Fitting an antibody to the C-terminal domain of KaiA

A phenylalanine sits on a helix of KaiA, an aromatic ring in a site that also holds leucines, arginines and acidic side chains. KaiA is a cyanobacterial circadian clock protein, and the target here is its C-terminal domain from Thermosynechococcus vestitus.

The target sequence: DTAFFFRRMSPADKRKLLDELRSIYRTIVLEYFNTDAKVNERIDEFVSKAFFADISVSQVLEIHVELMDTFSKQLKLEGRSEDILLDYRLTLIDVIAHLCEMYRRSIPR

The starting binder, an antibody Fv: VH: QVQLVQSGAEVKKPGASVKVSCKAFGYTFTSFYMHWVRQAPGQGLEWVGWINPSDGETRYAQKFQGRVTMTRDTSISTAYMELSRLRSDDTAVYYCARNGLTYGNAFYSWGQGTMVTVSS VL: DIQMTQSPSSVSASVGDRVTIACQASQYISISVNWYQQRPGKAPQLLIYKASALASGVPSRFSGSGSGTDFTLTINSLQPEDFATYYCQQRYDGKATFGGGTKLEIK

The predicted pose of the binder on its target:
Amino acid sequence: DTAFFFRRMSPADKRKLLDELRSIYRTIVLEYFNTDAKVNERIDEFVSKAFFADISVSQVLEIHVELMDTFSKQLKLEGRSEDILLDYRLTLIDVIAHLCEMYRRSIPR
Amino acid sequence: QVQLVQSGAEVKKPGASVKVSCKAFGYTFTSFYMHWVRQAPGQGLEWVGWINPSDGETRYAQKFQGRVTMTRDTSISTAYMELSRLRSDDTAVYYCARNGLTYGNAFYSWGQGTMVTVSS
Amino acid sequence: DIQMTQSPSSVSASVGDRVTIACQASQYISISVNWYQQRPGKAPQLLIYKASALASGVPSRFSGSGSGTDFTLTINSLQPEDFATYYCQQRYDGKATFGGGTKLEIK
Repeated sequence: DTAFFFRRMSPADKRKLLDELRSIYRTIVLEYFNTDAKVNERIDEFVSKAFFADISVSQVLEIHVELMDTFSKQLKLEGRSEDILLDYRLTLIDVIAHLCEMYRRSIPR
Repeated sequence: QVQLVQSGAEVKKPGASVKVSCKAFGYTFTSFYMHWVRQAPGQGLEWVGWINPSDGETRYAQKFQGRVTMTRDTSISTAYMELSRLRSDDTAVYYCARNGLTYGNAFYSWGQGTMVTVSS
Repeated sequence: DIQMTQSPSSVSASVGDRVTIACQASQYISISVNWYQQRPGKAPQLLIYKASALASGVPSRFSGSGSGTDFTLTINSLQPEDFATYYCQQRYDGKATFGGGTKLEIK
């Protein structure tokens, strides 16, 4: 059970899991404001992996901030407005809410 | 400075396959979907499909399902589109285009196009 | 797949004219429509996304409107550089279907 926790992973396994989570999160962000039924499946995938690995909420925030920084730099390079990045805070809230619900359901009755 | 550079023109016979490449510069290749769009001479734009470079997931227009394969090589930031069992009406310019950071998933950056000619 | 029907197929107009181009979806697609401009011999360029939002660097003489199935692109006070072919594109079903195009020609 705890053998799958992030904190107990080798540095290589930690990197692999974080890269996987970053990839899923990027897809969630890119699809969030479009009518694509897969967004909910992507959120569930992300949250499940984070929950069972005992990924902290702080780590989820770090994934989001890192992506927004990357997109901000890219939009600046392209001469484009960064306004859409503020709206992706809704995506973060939605992901955190799903994660919180998963923790709530895991509490013994 | 986003730039998509495509492979050169191809001439093929009916029944053959063609593989067009699109090399990305100026952005993180795995962070954005890559689309392929074709345009027959004097005709309109026709969407072929997309690939998510981070995991290789694809989606194709129904017309091309079973004939098109999209792949990528993340080590060289390059996407590929292969079209098999070529017919003369596959003659077209094939573009790659990057999915943008927009609510509409609009195509902000386009390659220069690759002319594929299918003739006997 | 969702079809996008674009009209007219071509239009002749003069510099300074106002031109409206229509695009109709075969089903409800909300505001999931983008518009592109393609000049001869060039790759398309984004003009409008999400039915009405201007892409960066696009002049304000371009505007888009519509929702559901009926969409329009309007160009106010045409300039010489606006003579090109225009395409609508839907993004509702996780695919990216284009309309047939409207060629805008100088009268």

Residues are numbered sequentially along each chain, not by an antibody scheme. All structures and outcomes here are computed rather than measured, so real binding may differ. Each variant is made from, and compared with, the running best, initially the starting design.

Variant 1. Does tyrosine in place of heavy-chain Ser31, in CDR-H1, damage the interface? Result: No, predicted binding benefits. Serine only grazes the target, whereas tyrosine lies against KaiA's Arg26, Leu67, Thr70 and Phe71. The ring probably helps by covering a partly nonpolar patch that serine is too small to fill. This becomes the running best.

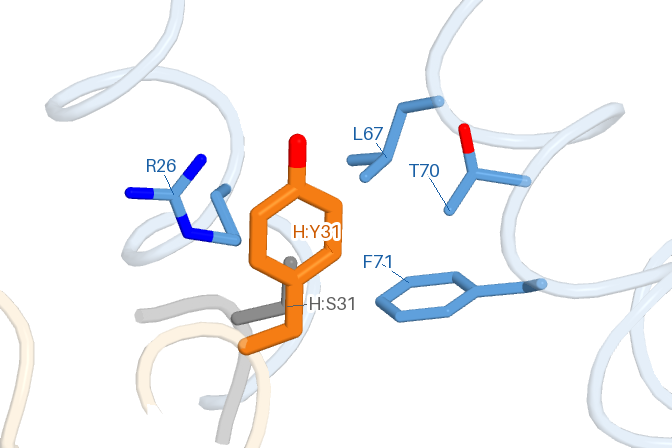
Tyrosine in place of heavy-chain Ser31, with the old side chain gray, the new one orange, and KaiA's Arg26, Leu67, Thr70 and Phe71 blue. In every panel, a dashed line is a polar contact in that particular model; only those that persist from model to model count as bonds in the text.

Variant 2. Does glutamine in place of heavy-chain Glu57, in CDR-H2, make a better binder? Result: No, it is predicted to be about the same. Salt bridges to KaiA's Lys38 and Arg42 become hydrogen bonds, while a repulsion from its Glu31 disappears. Those effects may cancel, and the swap is not kept.

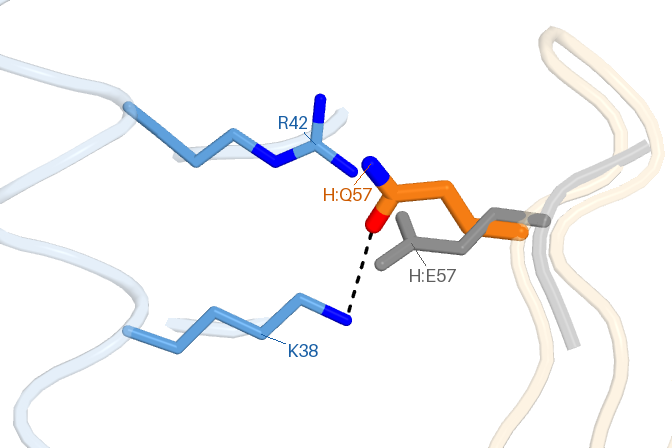
Glutamine in place of heavy-chain Glu57, beside KaiA's Lys38 and Arg42.

Variant 3. Do serine in place of heavy-chain Thr28 (CDR-H1) and isoleucine in place of heavy-chain Leu101 (CDR-H3) improve recognition? Result: No, modelled recognition worsens. Position 28 stays at the fringe of the interface, and isoleucine meets KaiA's Phe71 and Leu75 as leucine does. Elsewhere, salt bridges to the target's Lys38 and Asp36 are lost. Neither swap can be blamed alone, and both are dropped.

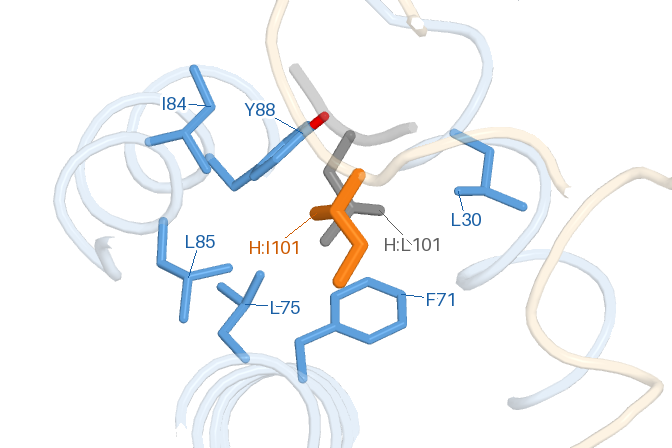
Isoleucine in place of heavy-chain Leu101, near KaiA's Phe71, Leu75 and Tyr88.

Variant 4. Do asparagine in place of heavy-chain Thr30 (CDR-H1) and leucine in place of heavy-chain Thr102 (CDR-H3) harm the interface? Result: Yes, binding is expected to suffer. Position 30 still just brushes KaiA's Arg26. Leucine keeps threonine's contact with the target's Ile84 but loses its hydrogen bonds to Asp87 and Tyr88. The missing hydroxyl may matter, though the paired swaps leave the cause open.

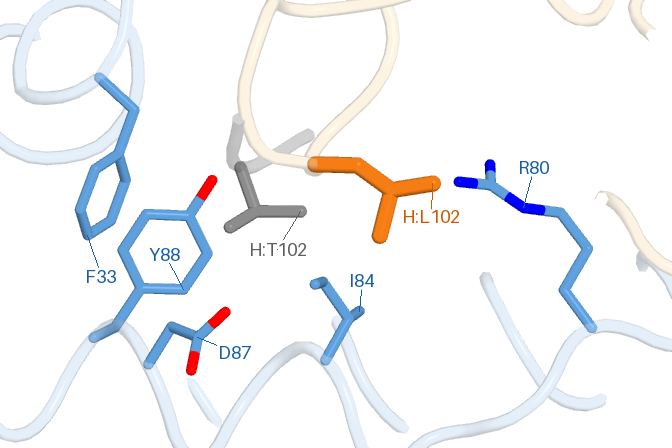
Leucine in place of heavy-chain Thr102, near KaiA's Ile84, Asp87 and Tyr88.

Variant 5. Does valine in place of heavy-chain Thr30 make a better binder? Result: No, the prediction is a worse one. Valine has threonine's shape with a methyl where the hydroxyl was, and both only skim KaiA's Arg26. The contacts do not explain the decline.

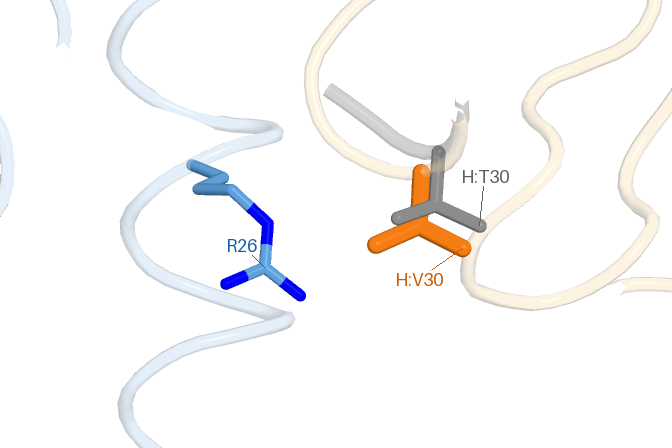
Valine in place of heavy-chain Thr30, beside KaiA's Arg26.

Variant 6. Does histidine in place of heavy-chain Tyr108, in CDR-H3, improve recognition? Result: No, predicted recognition is essentially unaffected. Either ring rests against KaiA's Arg80, and histidine adds a hydrogen bond to it. Meanwhile heavy-chain Tyr31 loses its packing with the target's Leu67 and Phe71, perhaps offsetting that gain. Tyrosine stays.

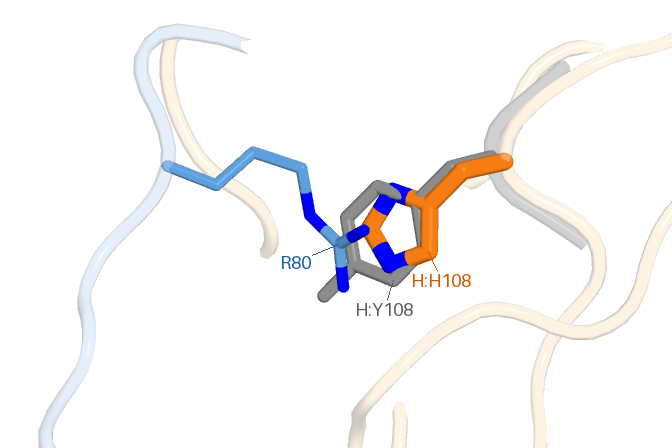
Histidine in place of heavy-chain Tyr108, beside KaiA's Arg80.

Variant 7. Do tyrosine in place of heavy-chain Ser54 (CDR-H2) and lysine in place of light-chain Asp93 (CDR-L3) damage the interface? Result: No, binding is predicted to hold. Serine's hydrogen bonds to KaiA's Ser23 and Arg26 give way to packing against Ser23 and a hydrogen bond to the backbone of its Asp19. Lysine reaches the target's Asp36, where aspartate had no lasting contact. With no net gain, neither is kept.

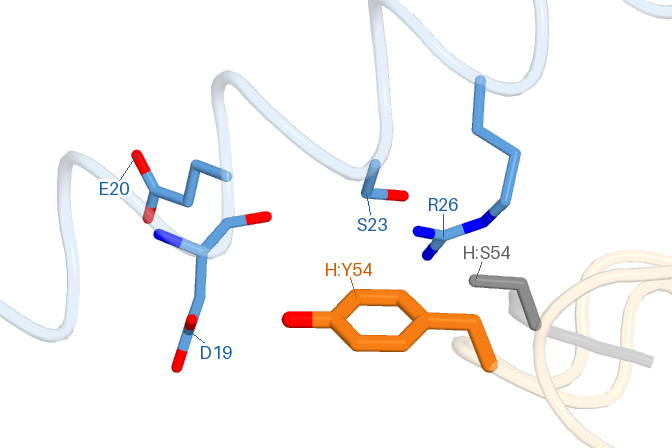
Tyrosine in place of heavy-chain Ser54, near KaiA's Asp19, Glu20, Ser23 and Arg26.

Variant 8. Does glycine in place of heavy-chain Tyr103, in CDR-H3, make a better binder? Result: No, the model finds little difference. The ring's packing against KaiA's Phe33 and Asp87 goes, leaving only glancing contacts. Either it contributes little or new contacts elsewhere compensate. The running best is unchanged.

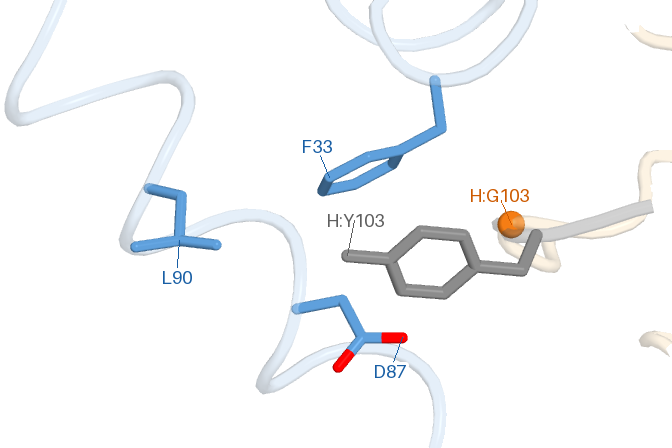
Glycine in place of heavy-chain Tyr103, near KaiA's Phe33, Asp87 and Leu90.

Variant 9. Do glutamate in place of heavy-chain Thr30 and tyrosine in place of heavy-chain Ser54 improve recognition? Result: No, computed recognition stays about level. Despite its opposite charge, glutamate hardly engages KaiA's Arg26, much like threonine. Tyrosine again trades serine's hydrogen bonds for packing against the target's Ser23. Neither swap goes forward.

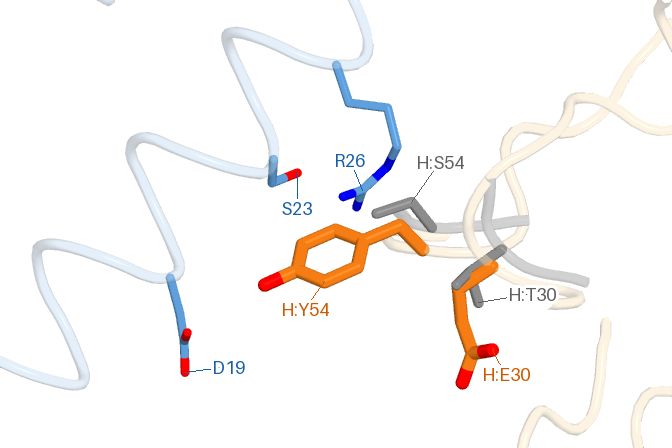
Glutamate and tyrosine in place of heavy-chain Thr30 and Ser54, near KaiA's Asp19, Ser23 and Arg26.

Variant 10. Does glutamate in place of heavy-chain Tyr31 hurt the interface? Result: Yes, predicted binding suffers. Glutamate still lies against KaiA's Arg26 but gives up Leu67, Thr70 and Phe71. Covering that patch appears to be worth more than offering the arginine an opposite charge.

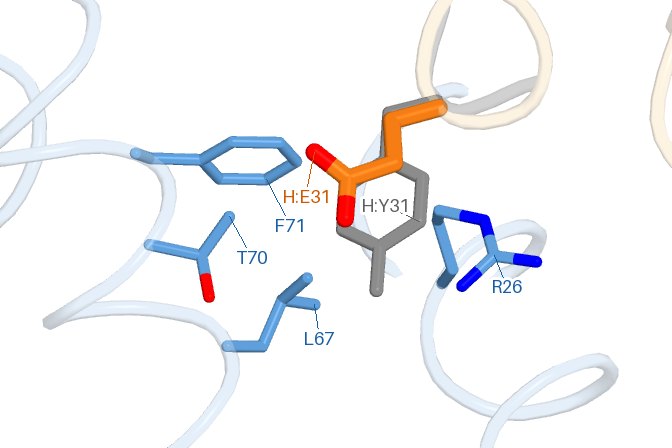
Glutamate in place of heavy-chain Tyr31, near KaiA's Arg26, Leu67, Thr70 and Phe71.

Variant 11. Does alanine in place of heavy-chain Thr30 make a better binder? Result: No, a slightly worse one is predicted. Contact with KaiA's Arg26 is marginal before and after, so it offers no explanation. Given valine's result, a polar residue may suit this loop position better.

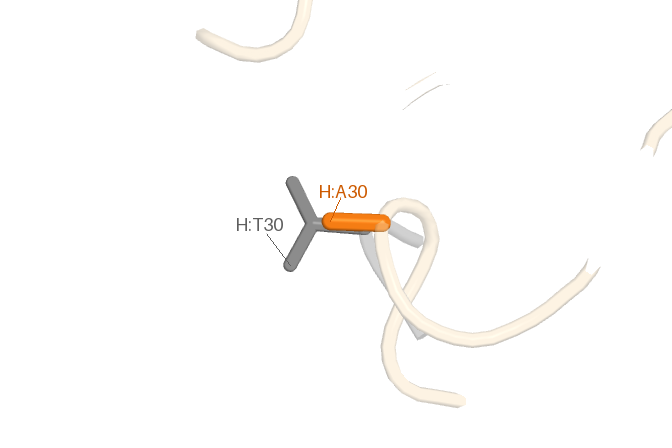
Alanine in place of heavy-chain Thr30, with no target residue near enough to draw.

Variant 12. Does methionine in place of heavy-chain Tyr103 improve recognition? Result: No, recognition is expected to worsen. Methionine leaves tyrosine's partners, KaiA's Phe33 and Asp87, for its Leu30, Glu31 and Asn34. Heavy-chain Leu101 loses the target's Leu75, and heavy-chain Thr102 loses Ile84 and Asp87. The new side chain may draw the loop into a poorer arrangement.

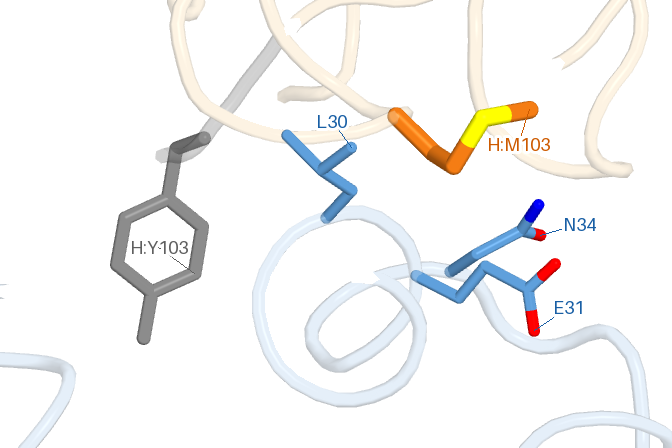
Methionine in place of heavy-chain Tyr103, with the old binder laid onto the new pose, near KaiA's Leu30, Glu31 and Asn34.

Variant 13. Does alanine in place of heavy-chain Tyr33, in CDR-H1, damage the interface? Result: Yes, predicted binding suffers greatly. Tyrosine sits against KaiA's Leu30 and Glu31 and hydrogen-bonds to the latter. Alanine has neither ring nor hydroxyl, so it probably removes an anchor. The model cannot place this variant reliably, leaving its new contacts unknown.

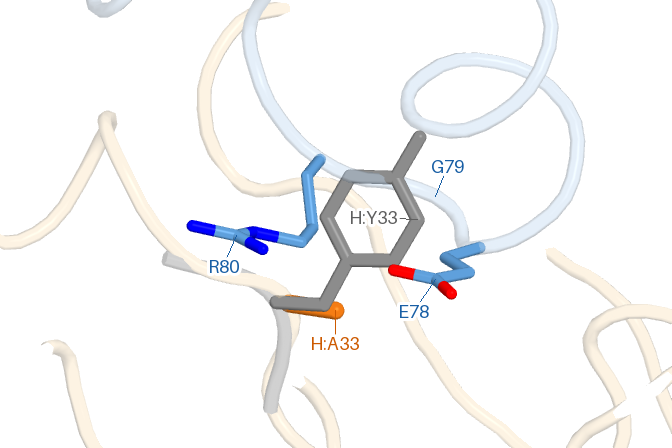
Alanine in place of heavy-chain Tyr33, with the old binder laid onto the new pose and KaiA's Glu78, Gly79 and Arg80 drawn.

Variant 14. Does methionine in place of heavy-chain Leu101 make a better binder? Result: No, it is modelled as a worse one. Methionine keeps KaiA's Phe71 and Leu75 and adds its Gln74, but heavy-chain Phe32 loses that glutamine and other CDR-H3 residues lose hydrogen bonds. Leucine's compact shape may fit this hydrophobic surface better than a longer, more flexible chain.

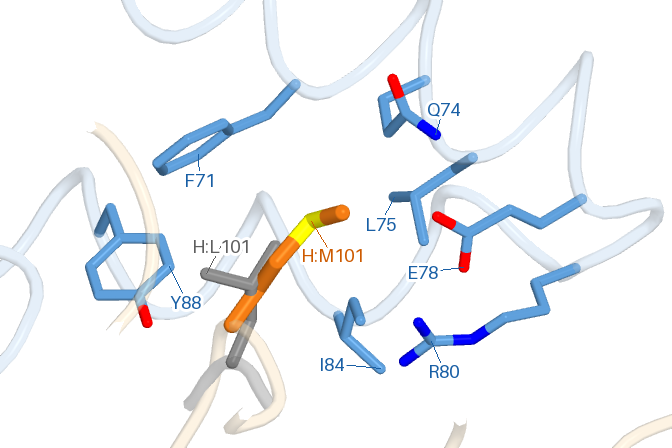
Methionine in place of heavy-chain Leu101, near KaiA's Phe71, Gln74, Leu75 and Tyr88.

Variant 15. Do aspartate in place of heavy-chain Ser54 and glycine in place of heavy-chain Tyr103 improve recognition? Result: Yes, predicted recognition improves. Aspartate retains the hydrogen bond to KaiA's Ser23 and turns the one to Arg26 into a salt bridge. Glycine gives up the target's Phe33 and Asp87, and heavy-chain Thr102 takes over Phe33. Glycine alone is neutral in variant 8, which points to the salt bridge, though the swaps may cooperate. Both join Tyr31 in the running best.

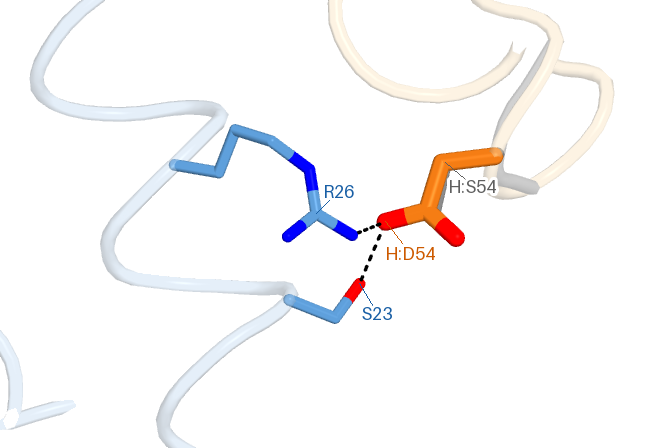
Aspartate in place of heavy-chain Ser54, beside KaiA's Ser23 and Arg26.

Variant 16. Do glycine in place of heavy-chain Leu101 and threonine in place of light-chain Tyr92 (CDR-L3) harm the interface? Result: Yes, binding is expected to suffer severely. Glycine forfeits leucine's packing with KaiA's Phe71, Leu75 and Ile84, making only a backbone hydrogen bond to its Tyr88. Threonine loses tyrosine's hold on the target's Thr35 and scarcely reaches Asp36. Either loss could matter, and both swaps are discarded.

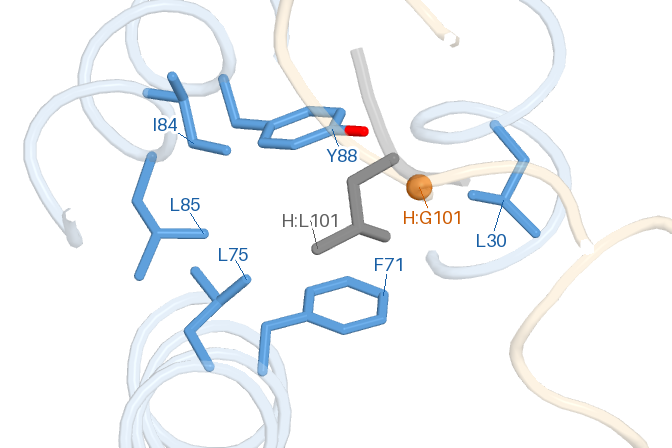
Glycine in place of heavy-chain Leu101, near KaiA's Phe71, Leu75, Ile84 and Tyr88.

Variant 17. Does glutamate in place of heavy-chain Thr102 make a better binder? Result: Yes, it is predicted to. Threonine touches KaiA's Phe33 and Tyr88 and hydrogen-bonds to the backbone of its Ile84. Glutamate instead lies against Ile84 and forms a salt bridge with the target's Arg80. That arginine is close to heavy-chain Arg98, so a negative charge may also ease their repulsion. The swap is kept.

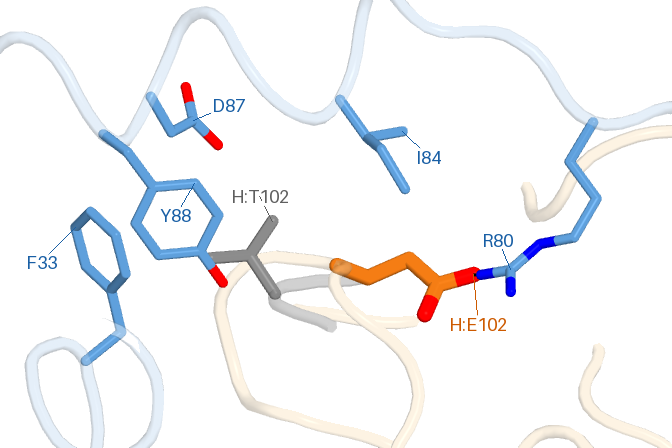
Glutamate in place of heavy-chain Thr102, near KaiA's Phe33, Arg80, Ile84 and Tyr88.

Variant 17 is the overall best, with predicted binding far better than the start. It carries the heavy-chain swaps to Tyr31, Asp54, Glu102 and Gly103, and an unchanged light chain.

The final sequence: VH: QVQLVQSGAEVKKPGASVKVSCKAFGYTFTYFYMHWVRQAPGQGLEWVGWINPDDGETRYAQKFQGRVTMTRDTSISTAYMELSRLRSDDTAVYYCARNGLEGGNAFYSWGQGTMVTVSS VL: DIQMTQSPSSVSASVGDRVTIACQASQYISISVNWYQQRPGKAPQLLIYKASALASGVPSRFSGSGSGTDFTLTINSLQPEDFATYYCQQRYDGKATFGGGTKLEIK

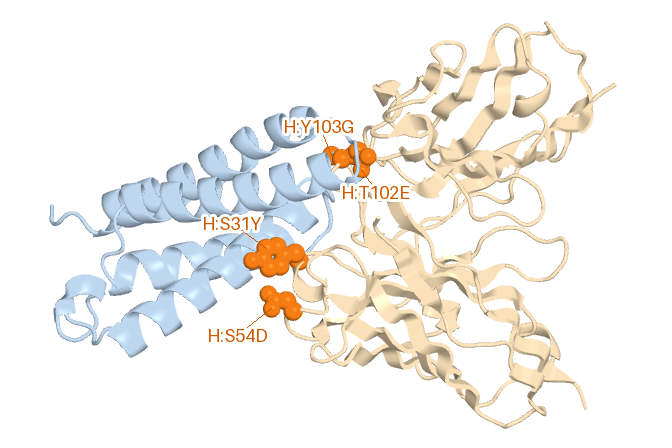
The whole final complex, with KaiA pale blue, the binder pale orange and the side chains that differ from the start as orange spheres.

So what does KaiA want from a binder? The predictions favor well-fitted packing around its Phe71, supplied by a tyrosine at heavy-chain 31 and a leucine at heavy-chain 101, along with heavy-chain Tyr33 against the target's Leu30 and Glu31. They also favor acids that can reach its arginines: heavy-chain Glu102 for Arg80 and, alongside Gly103, heavy-chain Asp54 for Arg26. There is some latitude at heavy-chain 57 and 108, which accept glutamine and histidine respectively.

The predictions argue against trading the heavy-chain rings for glutamate at 31 or alanine at 33, against methionine at 101 or 103, and against valine or alanine at 30. A nearby arginine is not enough reason to add an acid: the modelled gains come where a salt bridge forms and the packing around KaiA's Phe71 survives.